Researcher: The target is LuxT from the Vibrio harveyi group: SNADGRIFKMFIEHLEFEKGLDAFSQSWIKALEDSEFLAILRLLFHHIVTSESAHEFAANGIDRLYKMVESQFGSGGDKELEWLIGRSLIQMSK

The starting nanobody, numbered sequentially along its chain, is: EVQLVESGGGVVQPGGSLRLSCVASRISDDLFFMAWYRQTPGNQRDWLATIKGPIKISYADSVKGRFTVSRDNAKNTVYLQMNSLRPEDTALYYCRDFVNDYWGQGTLVTVSS

Predicted complex (target, then binder):
């Protein structure tokens, strides 16, 4: 019913969940070289930190991603996801 | 409530073939990120194959070249075509909706000589 679902699907298409946590991390790091993936990340960060009208969409996307990662990898996945998000932000600051 | 129902399991001789089906109960699902797993007694579920988005398909090394995953959105169904079956493929086979973390009940495949 909305573009949120399509954007989320576009985002997770870049990521590998099925082959283990290390493969997931490497797929994220590789995805940081992709302009589509970066554009989606910039949009998510912008909406979350500015509390704009699209904040709920961005927060829901992050929540869904955490649920997928936790379900697949457990608490180690949660830590890795947080590290990847932080690393992504640092890379974008350069 | 979304339900995934696997079918197509059965008894087959080594070298034989089976096609498993996984039907999703809700028509609004697009089966975007679906996977097949199998489980033997006393072990964790092993990932076998994934179909993600329109074109991304991945296989575990143990089944690559022998198993093929496909999706028919018109029938709300994901398939696992299993060829060149071996006794070690004997297991309970599950489908999974990866995004929503739903699992089917499983369908039993027995490969016996």
């Amino acid at each position: 019913s909305n573009a949120d679902g399509r954007i989320f699907k576009m985002f997770i298409e870049h990521l590998e969940f099925e082959k283990g946590l290390d493969a997931f991390s490497q797929s994220w790091i590789k995805a940081l070289e992709d302009s589509e993936f970066l554009a989606i990340l910039r949009l998510l960060f912008h909406h979350i930190v500015t509390s704009e009208s699209a904040h709920e969409f961005a927060a829901n996307g992050i929540d869904r991603l955490y649920k997928m990662v936790e379900s697949q990898f457990g608490s180690g996945g949660d830590k890795e996801l947080e590290w990847l998000i932080g690393r992504s932000l640092i890379q974008m600051s350069k | 409530e979304v339900q995934l129902v696997e079918s197509g399991g059965g008894v087959v001789q080594p070298g034989g073939s089976l096609r498993l089906s996984c039907v999703a109960s809700r028509i609004s699902d697009d089966l975007f990120f679906m996977a097949w797993y199998r489980q033997t007694p006393g072990n964790q579920r092993d990932w076998l194959a994934t179909i993600k988005g329109p074109i991304k398909i991945s296989y575990a090394d143990s089944v690559k070249g022998r198993f093929t995953v496909s999706r028919d959105n018109a029938k709300n169904t994901v398939y696992l075509q299993m060829n060149s079956l071996r006794p070690e493929d004997t297991a309970l086979y599950y489908c999974r909706d990866f995004v929503n973390d739903y699992w089917g009940q499983g369908t039993l495949v027995t490969v016996s000589s």

Modeller: All structures and binding outcomes here are computed predictions, not measurements.

Researcher: The first variant combines Lys52→Ile in the binder's CDR2 with Val99→Phe in CDR3. Lys52 hydrogen-bonds to the target backbone at Ile12 and Leu15 and lies against Glu13, while Val99 touches target Met68. How does its predicted binding compare with the start?

Modeller: Far behind, so the start remains the incumbent. No reliable binding arrangement emerges. Isoleucine cannot make lysine's side-chain hydrogen bonds, and phenylalanine may crowd target Met68, so either change could be responsible.

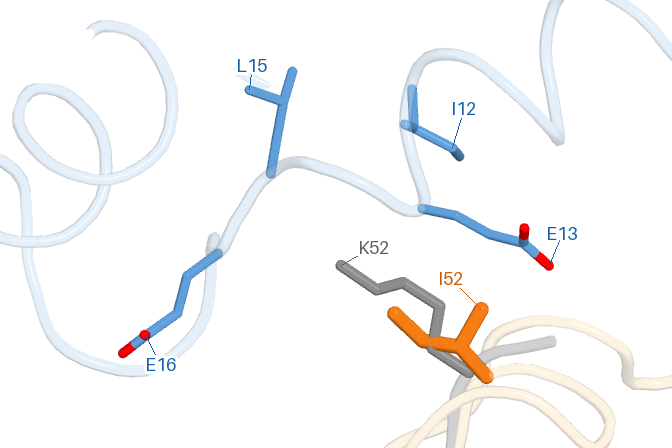
Lys52→Ile overlaid on the earlier design's pose, with the old side chain gray, the new one orange and target Ile12, Glu13, Leu15 and Glu16 blue. Throughout, dashed lines are the polar contacts of just the one model drawn; the text goes by what most predictions agree on, which may be fewer bonds.

Researcher: Would Pro54→Ala with Lys56→Tyr make the binder better? Both CDR2 residues only graze target Glu13.

Modeller: Probably, yes. Predicted binding improves, and both changes are carried forward. The Ala54 backbone hydrogen-bonds to target Glu13, Tyr56 to target Glu18, and binder Ser58 to target Lys19. Replacing proline frees a backbone NH, and tyrosine offers a ring and a hydroxyl, but this variant cannot separate their contributions.

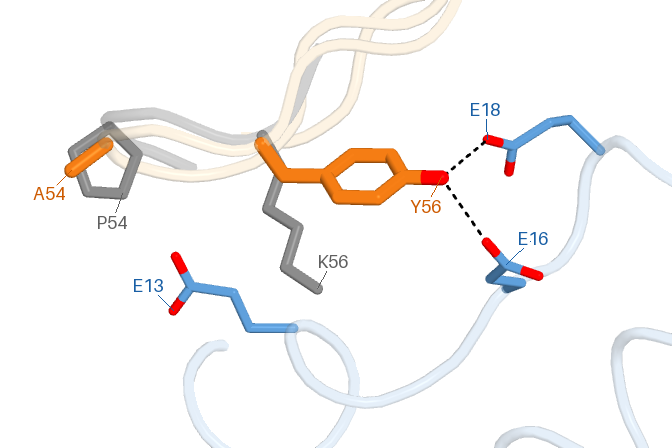
Pro54→Ala and Lys56→Tyr with target Glu13, Glu16 and Glu18.

Researcher: In CDR1, Phe32 rests against target Lys9, Ile12 and Glu13. Is Phe32→Tyr likely to reinforce the interaction?

Modeller: No, it is predicted to undermine it severely, leaving no convincing placement on the target. The only addition is a hydroxyl, which suggests this spot on the helix lacks room or a partner for it.

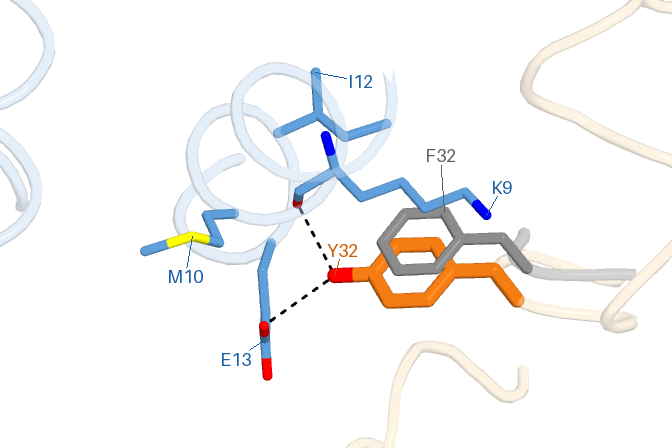
Phe32→Tyr with target Lys9, Met10, Ile12 and Glu13.

Researcher: Phe98 in CDR3 lies against target Phe17, Glu18 and Gln72. Is the Phe98→Lys variant expected to keep, gain or lose binding?

Modeller: It is expected to gain, and becomes the incumbent. Lys98 forms a salt bridge with target Glu18 and a hydrogen bond with Gln72, so an amine probably suits these polar neighbours better than a ring. Nearby contacts shift too: binder Tyr56 gives up its hydrogen bond to target Glu18 and settles against Glu16.

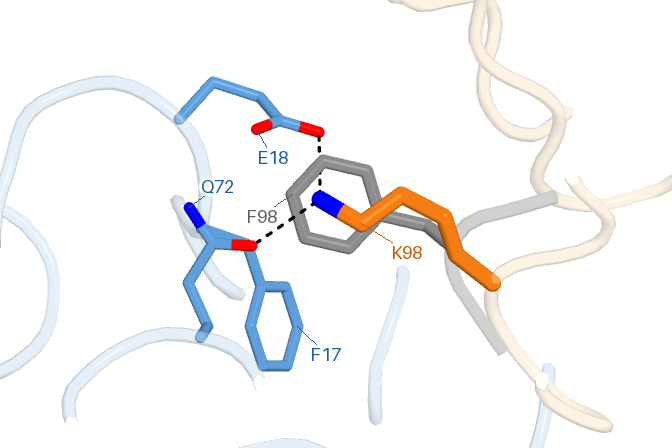
Phe98→Lys with target Phe17, Glu18 and Gln72.

Researcher: Phe33 in CDR1 touches target Phe17 and Met68, while Tyr56 hydrogen-bonds to target Glu16 and rests on it and Glu18. Does Phe33→Tyr with Tyr56→Asn leave predicted binding increased, decreased or unchanged?

Modeller: Greatly decreased. Tyr33 keeps the packing and adds a hydrogen bond to target Glu18, but Asn56 only skims target Glu13 and Leu15. Binder Ala54 and Ser58 also lose their hydrogen bonds. Losing the ring at 56 may be the cost, though Tyr33 could share the blame.

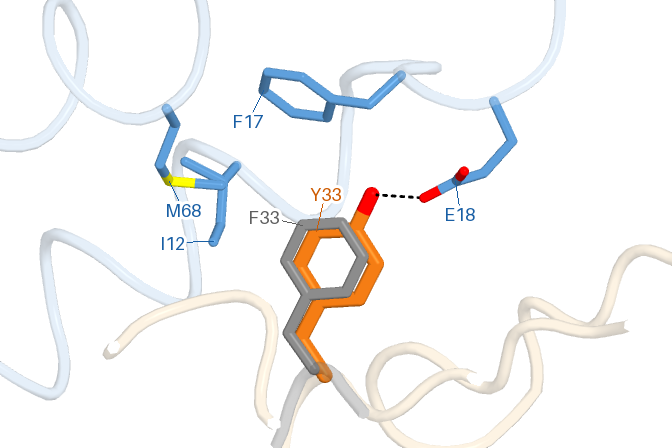
Phe33→Tyr with target Ile12, Phe17, Glu18 and Met68.

Researcher: Hypothetically, would Phe33→His alone, at that same contact with target Phe17 and Met68, make binding worse or better?

Modeller: Much worse in the prediction, with no dependable docking. Histidine is smaller and more polar, probably a poor match for those two hydrophobic side chains.

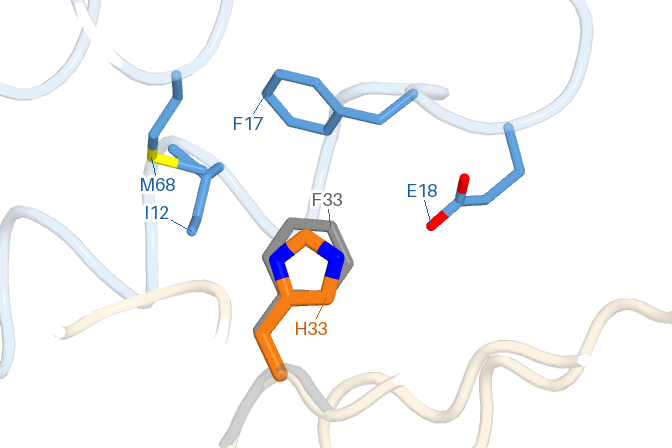
Phe33→His overlaid on the earlier pose, with target Ile12, Phe17, Glu18 and Met68.

Researcher: Lys52→Arg changes the residue that bonds to the target backbone at Ile12 and Leu15. How does this variant stack up against the incumbent?

Modeller: Far behind on predicted binding, and its position on the target is uncertain. Positive charge alone seems insufficient. Lysine's compact amine may fit between the backbone carbonyls in a way that arginine's broad, flat tip cannot.

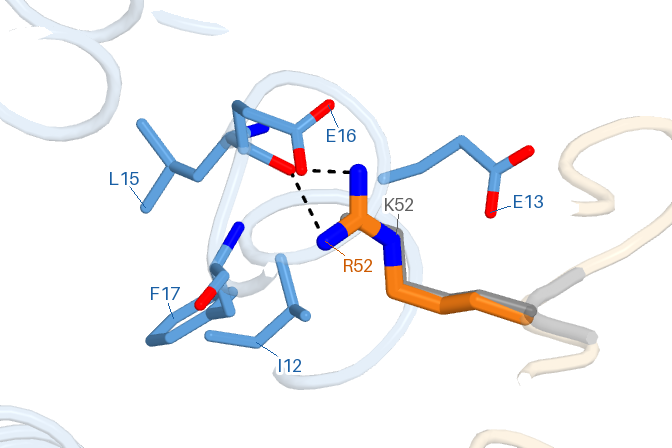
Lys52→Arg with target Ile12, Glu13, Leu15, Glu16 and Phe17.

Researcher: Lys98 pairs with target Glu18 and hydrogen-bonds to Gln72. Would Lys98→His improve the binder?

Modeller: Probably not; predicted binding is far worse. His98 merely brushes target Met68 and Gln72, and the salt bridge disappears. Some contacts form elsewhere, but binder Ala54 and Tyr56 each lose one. Histidine, shorter and mostly neutral, probably lacks the reach and charge that Glu18 favors.

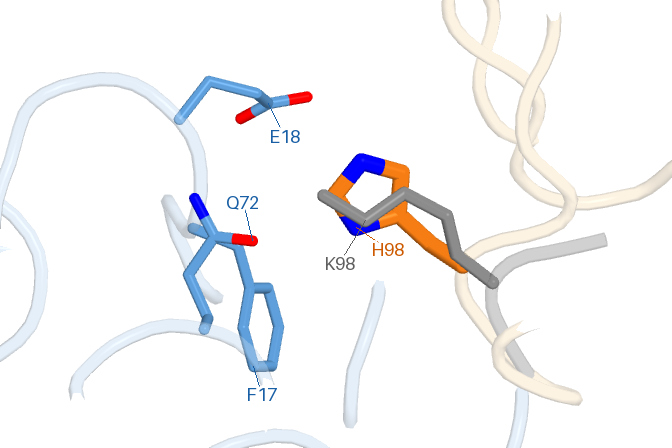
Lys98→His with target Phe17, Glu18 and Gln72.

Researcher: Asp101 in CDR3 has only marginal contact with target Ser71. Is Asp101→Glu likely to strengthen the interaction?

Modeller: No, it is predicted to weaken it. The longer acid still hardly engages Ser71, and binder Ser58 loses its hydrogen bond to target Lys19. The local contacts do not explain the decline.

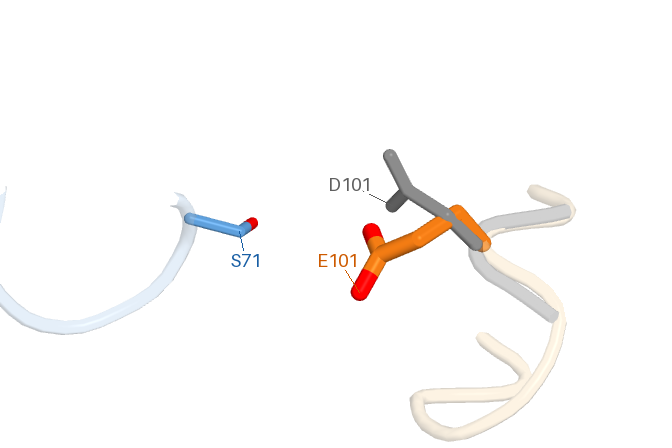
Asp101→Glu with target Ser71.

Researcher: Phe32 covers target Lys9, Ile12 and Glu13, and Lys52 bonds to the adjoining target backbone. Should I expect Phe32→Lys with Lys52→Trp to keep, gain or lose binding?

Modeller: Expect a large loss, with no credible complex predicted. One change puts a charge where a hydrophobic ring sat, and the other replaces a small amine with a bulky ring. Either might disrupt the fit.

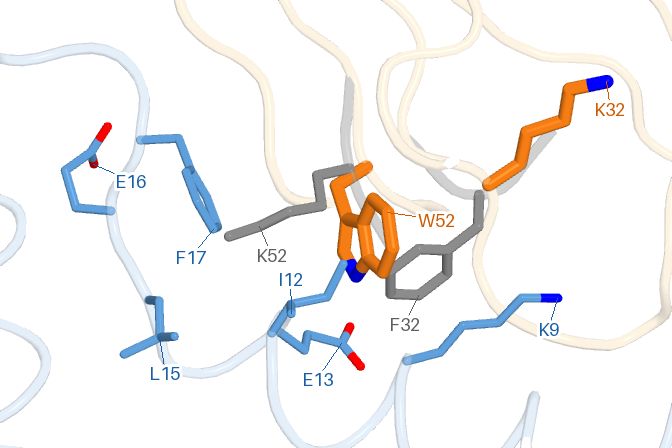
Phe32→Lys and Lys52→Trp overlaid on the earlier pose, with target Lys9, Ile12, Glu13 and Leu15.

Researcher: Ser58 in CDR2 hydrogen-bonds to target Lys19. How would you classify the effect of Ser58→Asp on binding?

Modeller: As a predicted decrease, although Asp58 forms a salt bridge with Lys19. That contact does not account for the result. Possibly the cost of desolvating an acid, or placing it near target Glu18, outweighs the pairing.

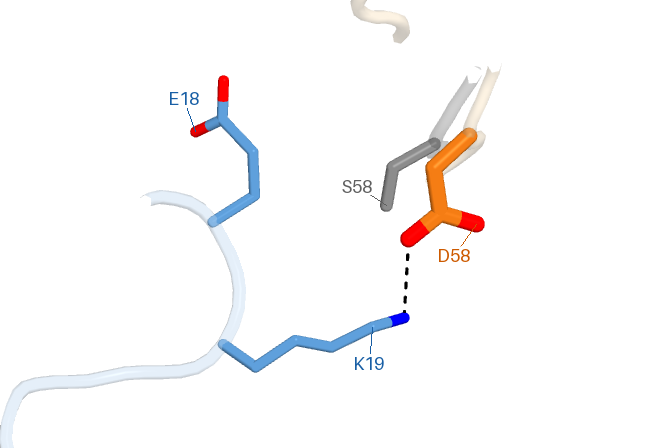
Ser58→Asp with target Glu18 and Lys19.

Researcher: Gly53 in CDR2 just grazes target Glu13. Would Gly53→Pro make binding worse or better?

Modeller: Far worse, as modelled, with no trustworthy bound arrangement. So slight a contact explains little. Glycine allows backbone angles that proline forbids, so the change may distort the loop that positions binder Lys52.

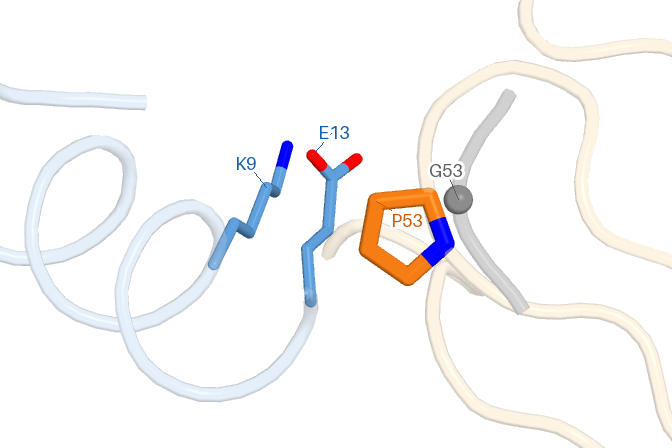
Gly53→Pro with target Lys9 and Glu13.

Researcher: Asp30 in CDR1 makes a salt bridge with target Lys9. Where does Asp30→Asn stand against the incumbent?

Modeller: Behind it on predicted binding. Asn30 scarcely contacts Lys9. Since the amide is about the same size as the acid, the negative charge is probably what matters.

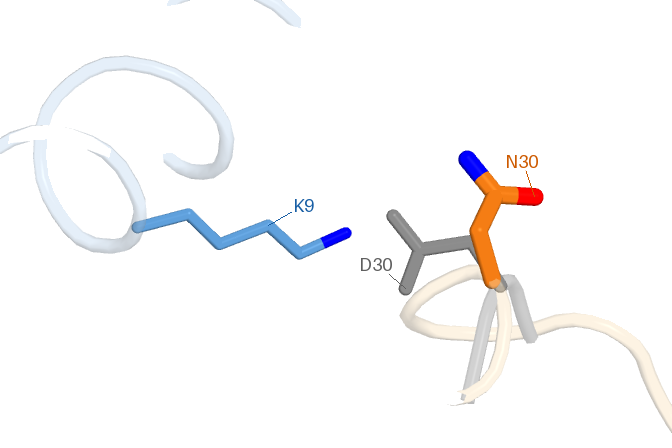
Asp30→Asn with target Lys9.

Researcher: Asn100 in CDR3 has no consistent contact with the target. Would Asn100→Tyr make a better binder?

Modeller: Probably, yes. Predicted binding improves, and this becomes the incumbent. Tyr100 lies against target Arg64, while binder Val99 gains a backbone hydrogen bond to Arg64 and packing with target Met68. An aromatic ring offers a broad surface to arginine, and may steady the neighbouring loop as well.

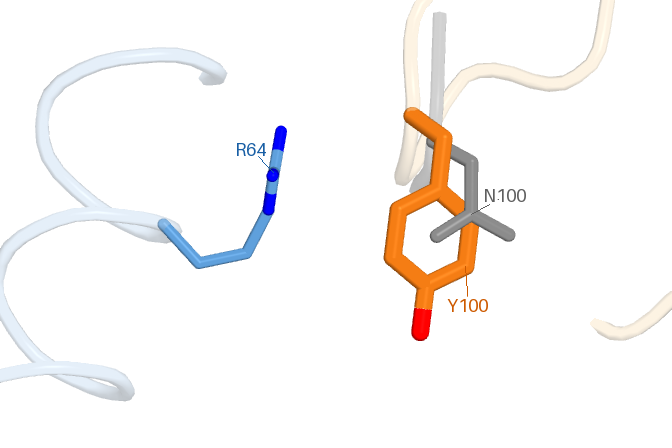
Asn100→Tyr with target Arg64.

Researcher: Is Phe32→Trp with Lys98→Ile likely to reinforce the interaction? Phe32 sits on target Lys9, Ile12 and Glu13, and Lys98 engages target Glu18 and Gln72.

Modeller: No, the prediction is much weaker binding, without a well-defined complex. Tryptophan may be too large for its site, and isoleucine can form neither lysine's salt bridge nor its hydrogen bond. The two effects cannot be separated here.

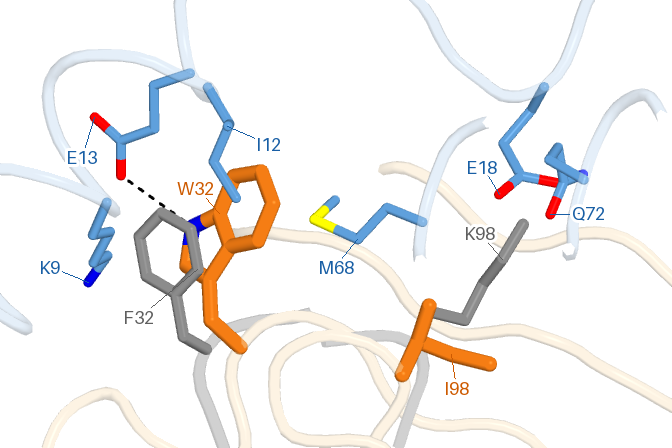
Phe32→Trp and Lys98→Ile with target Lys9, Ile12, Glu13, Glu18, Met68 and Gln72.

Researcher: At that same patch of target Lys9, Ile12 and Glu13, is Phe32→Leu expected to keep, gain or lose binding?

Modeller: It is expected to lose heavily, and the binder cannot be placed reliably. Hydrophobicity alone appears insufficient. Together with the tyrosine result, this suggests the site favors a flat, nonpolar ring of phenylalanine's size.

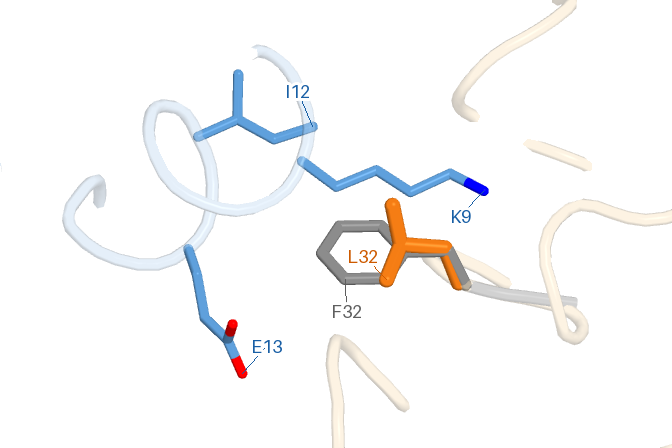
Phe32→Leu overlaid on the earlier pose, with target Lys9, Ile12 and Glu13.

Researcher: Asp101 still only skims target Ser71. With Asp101→His, is predicted binding increased, decreased or unchanged?

Modeller: Decreased. His101 gains packing against target Met68, so the contacts offer no clear explanation. As glutamate also falls short, the small aspartate may help shape CDR3 in a way that charge alone does not.

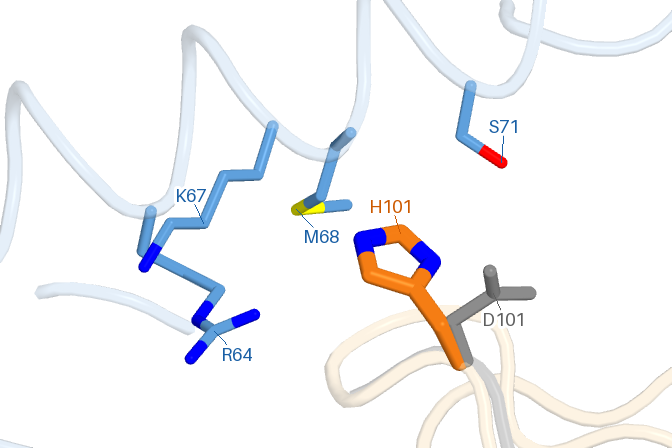
Asp101→His with target Arg64, Lys67, Met68 and Ser71.

Researcher: Tyr56 lies across target Glu16 and Glu18 and hydrogen-bonds to Glu16. Hypothetically, would Tyr56→Lys, restoring the starting residue, make binding worse or better?

Modeller: Much worse, by prediction. Lys56 hydrogen-bonds to the target backbone at Glu13, but the tyrosine's contacts are gone. Despite the acidic surroundings, a ring covering this loop seems worth more than a positive charge. With binder Ala54 still present, this isolates a contribution from Tyr56.

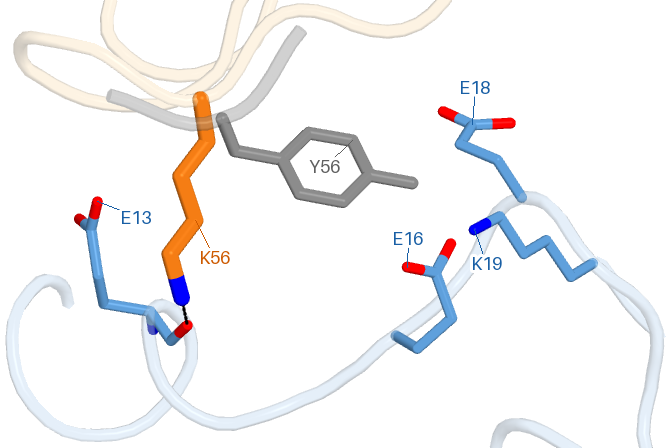
Tyr56→Lys with target Glu13, Glu16, Glu18 and Lys19.

Researcher: Which design comes out best overall?

Modeller: The one carrying Pro54→Ala, Lys56→Tyr, Phe98→Lys and Asn100→Tyr. Its predicted binding is far better than the start's, with moderate confidence in the modelled interface.

Its sequence is: EVQLVESGGGVVQPGGSLRLSCVASRISDDLFFMAWYRQTPGNQRDWLATIKGAIYISYADSVKGRFTVSRDNAKNTVYLQMNSLRPEDTALYYCRDKVYDYWGQGTLVTVSS

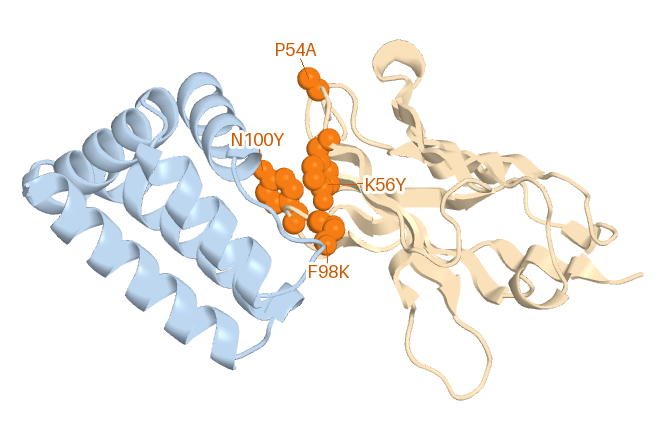
The whole final complex, with the target pale blue, the binder pale orange and the side chains that differ from the start as orange spheres.

Researcher: What does this target want from a binder?

Modeller: The predictions favor a closely fitted core of three binder residues: Phe32 against target Lys9, Ile12 and Glu13, Phe33 against target Phe17 and Met68, and Lys52 bonding to the target backbone at Ile12 and Leu15.

Around that core, they favor two specific charge pairs, binder Asp30 with target Lys9 and binder Lys98 with target Glu18, the latter lysine also reaching target Gln72. They also favor tyrosines at binder positions 56, over target Glu16 and Glu18, and 100, against target Arg64. Binder Ala54 and Val99 supply backbone hydrogen bonds, though their separate value is untested.

They argue against even conservative replacements in the core, such as tyrosine or leucine at 32, histidine at 33 or arginine at 52. Proline at 53, lysine at 56, aspartate at 58, histidine at 98 and larger residues at 101 are also disfavored. An added salt bridge or packing contact can accompany weaker predicted binding, so each side chain has to suit its site in shape and reach as well as charge.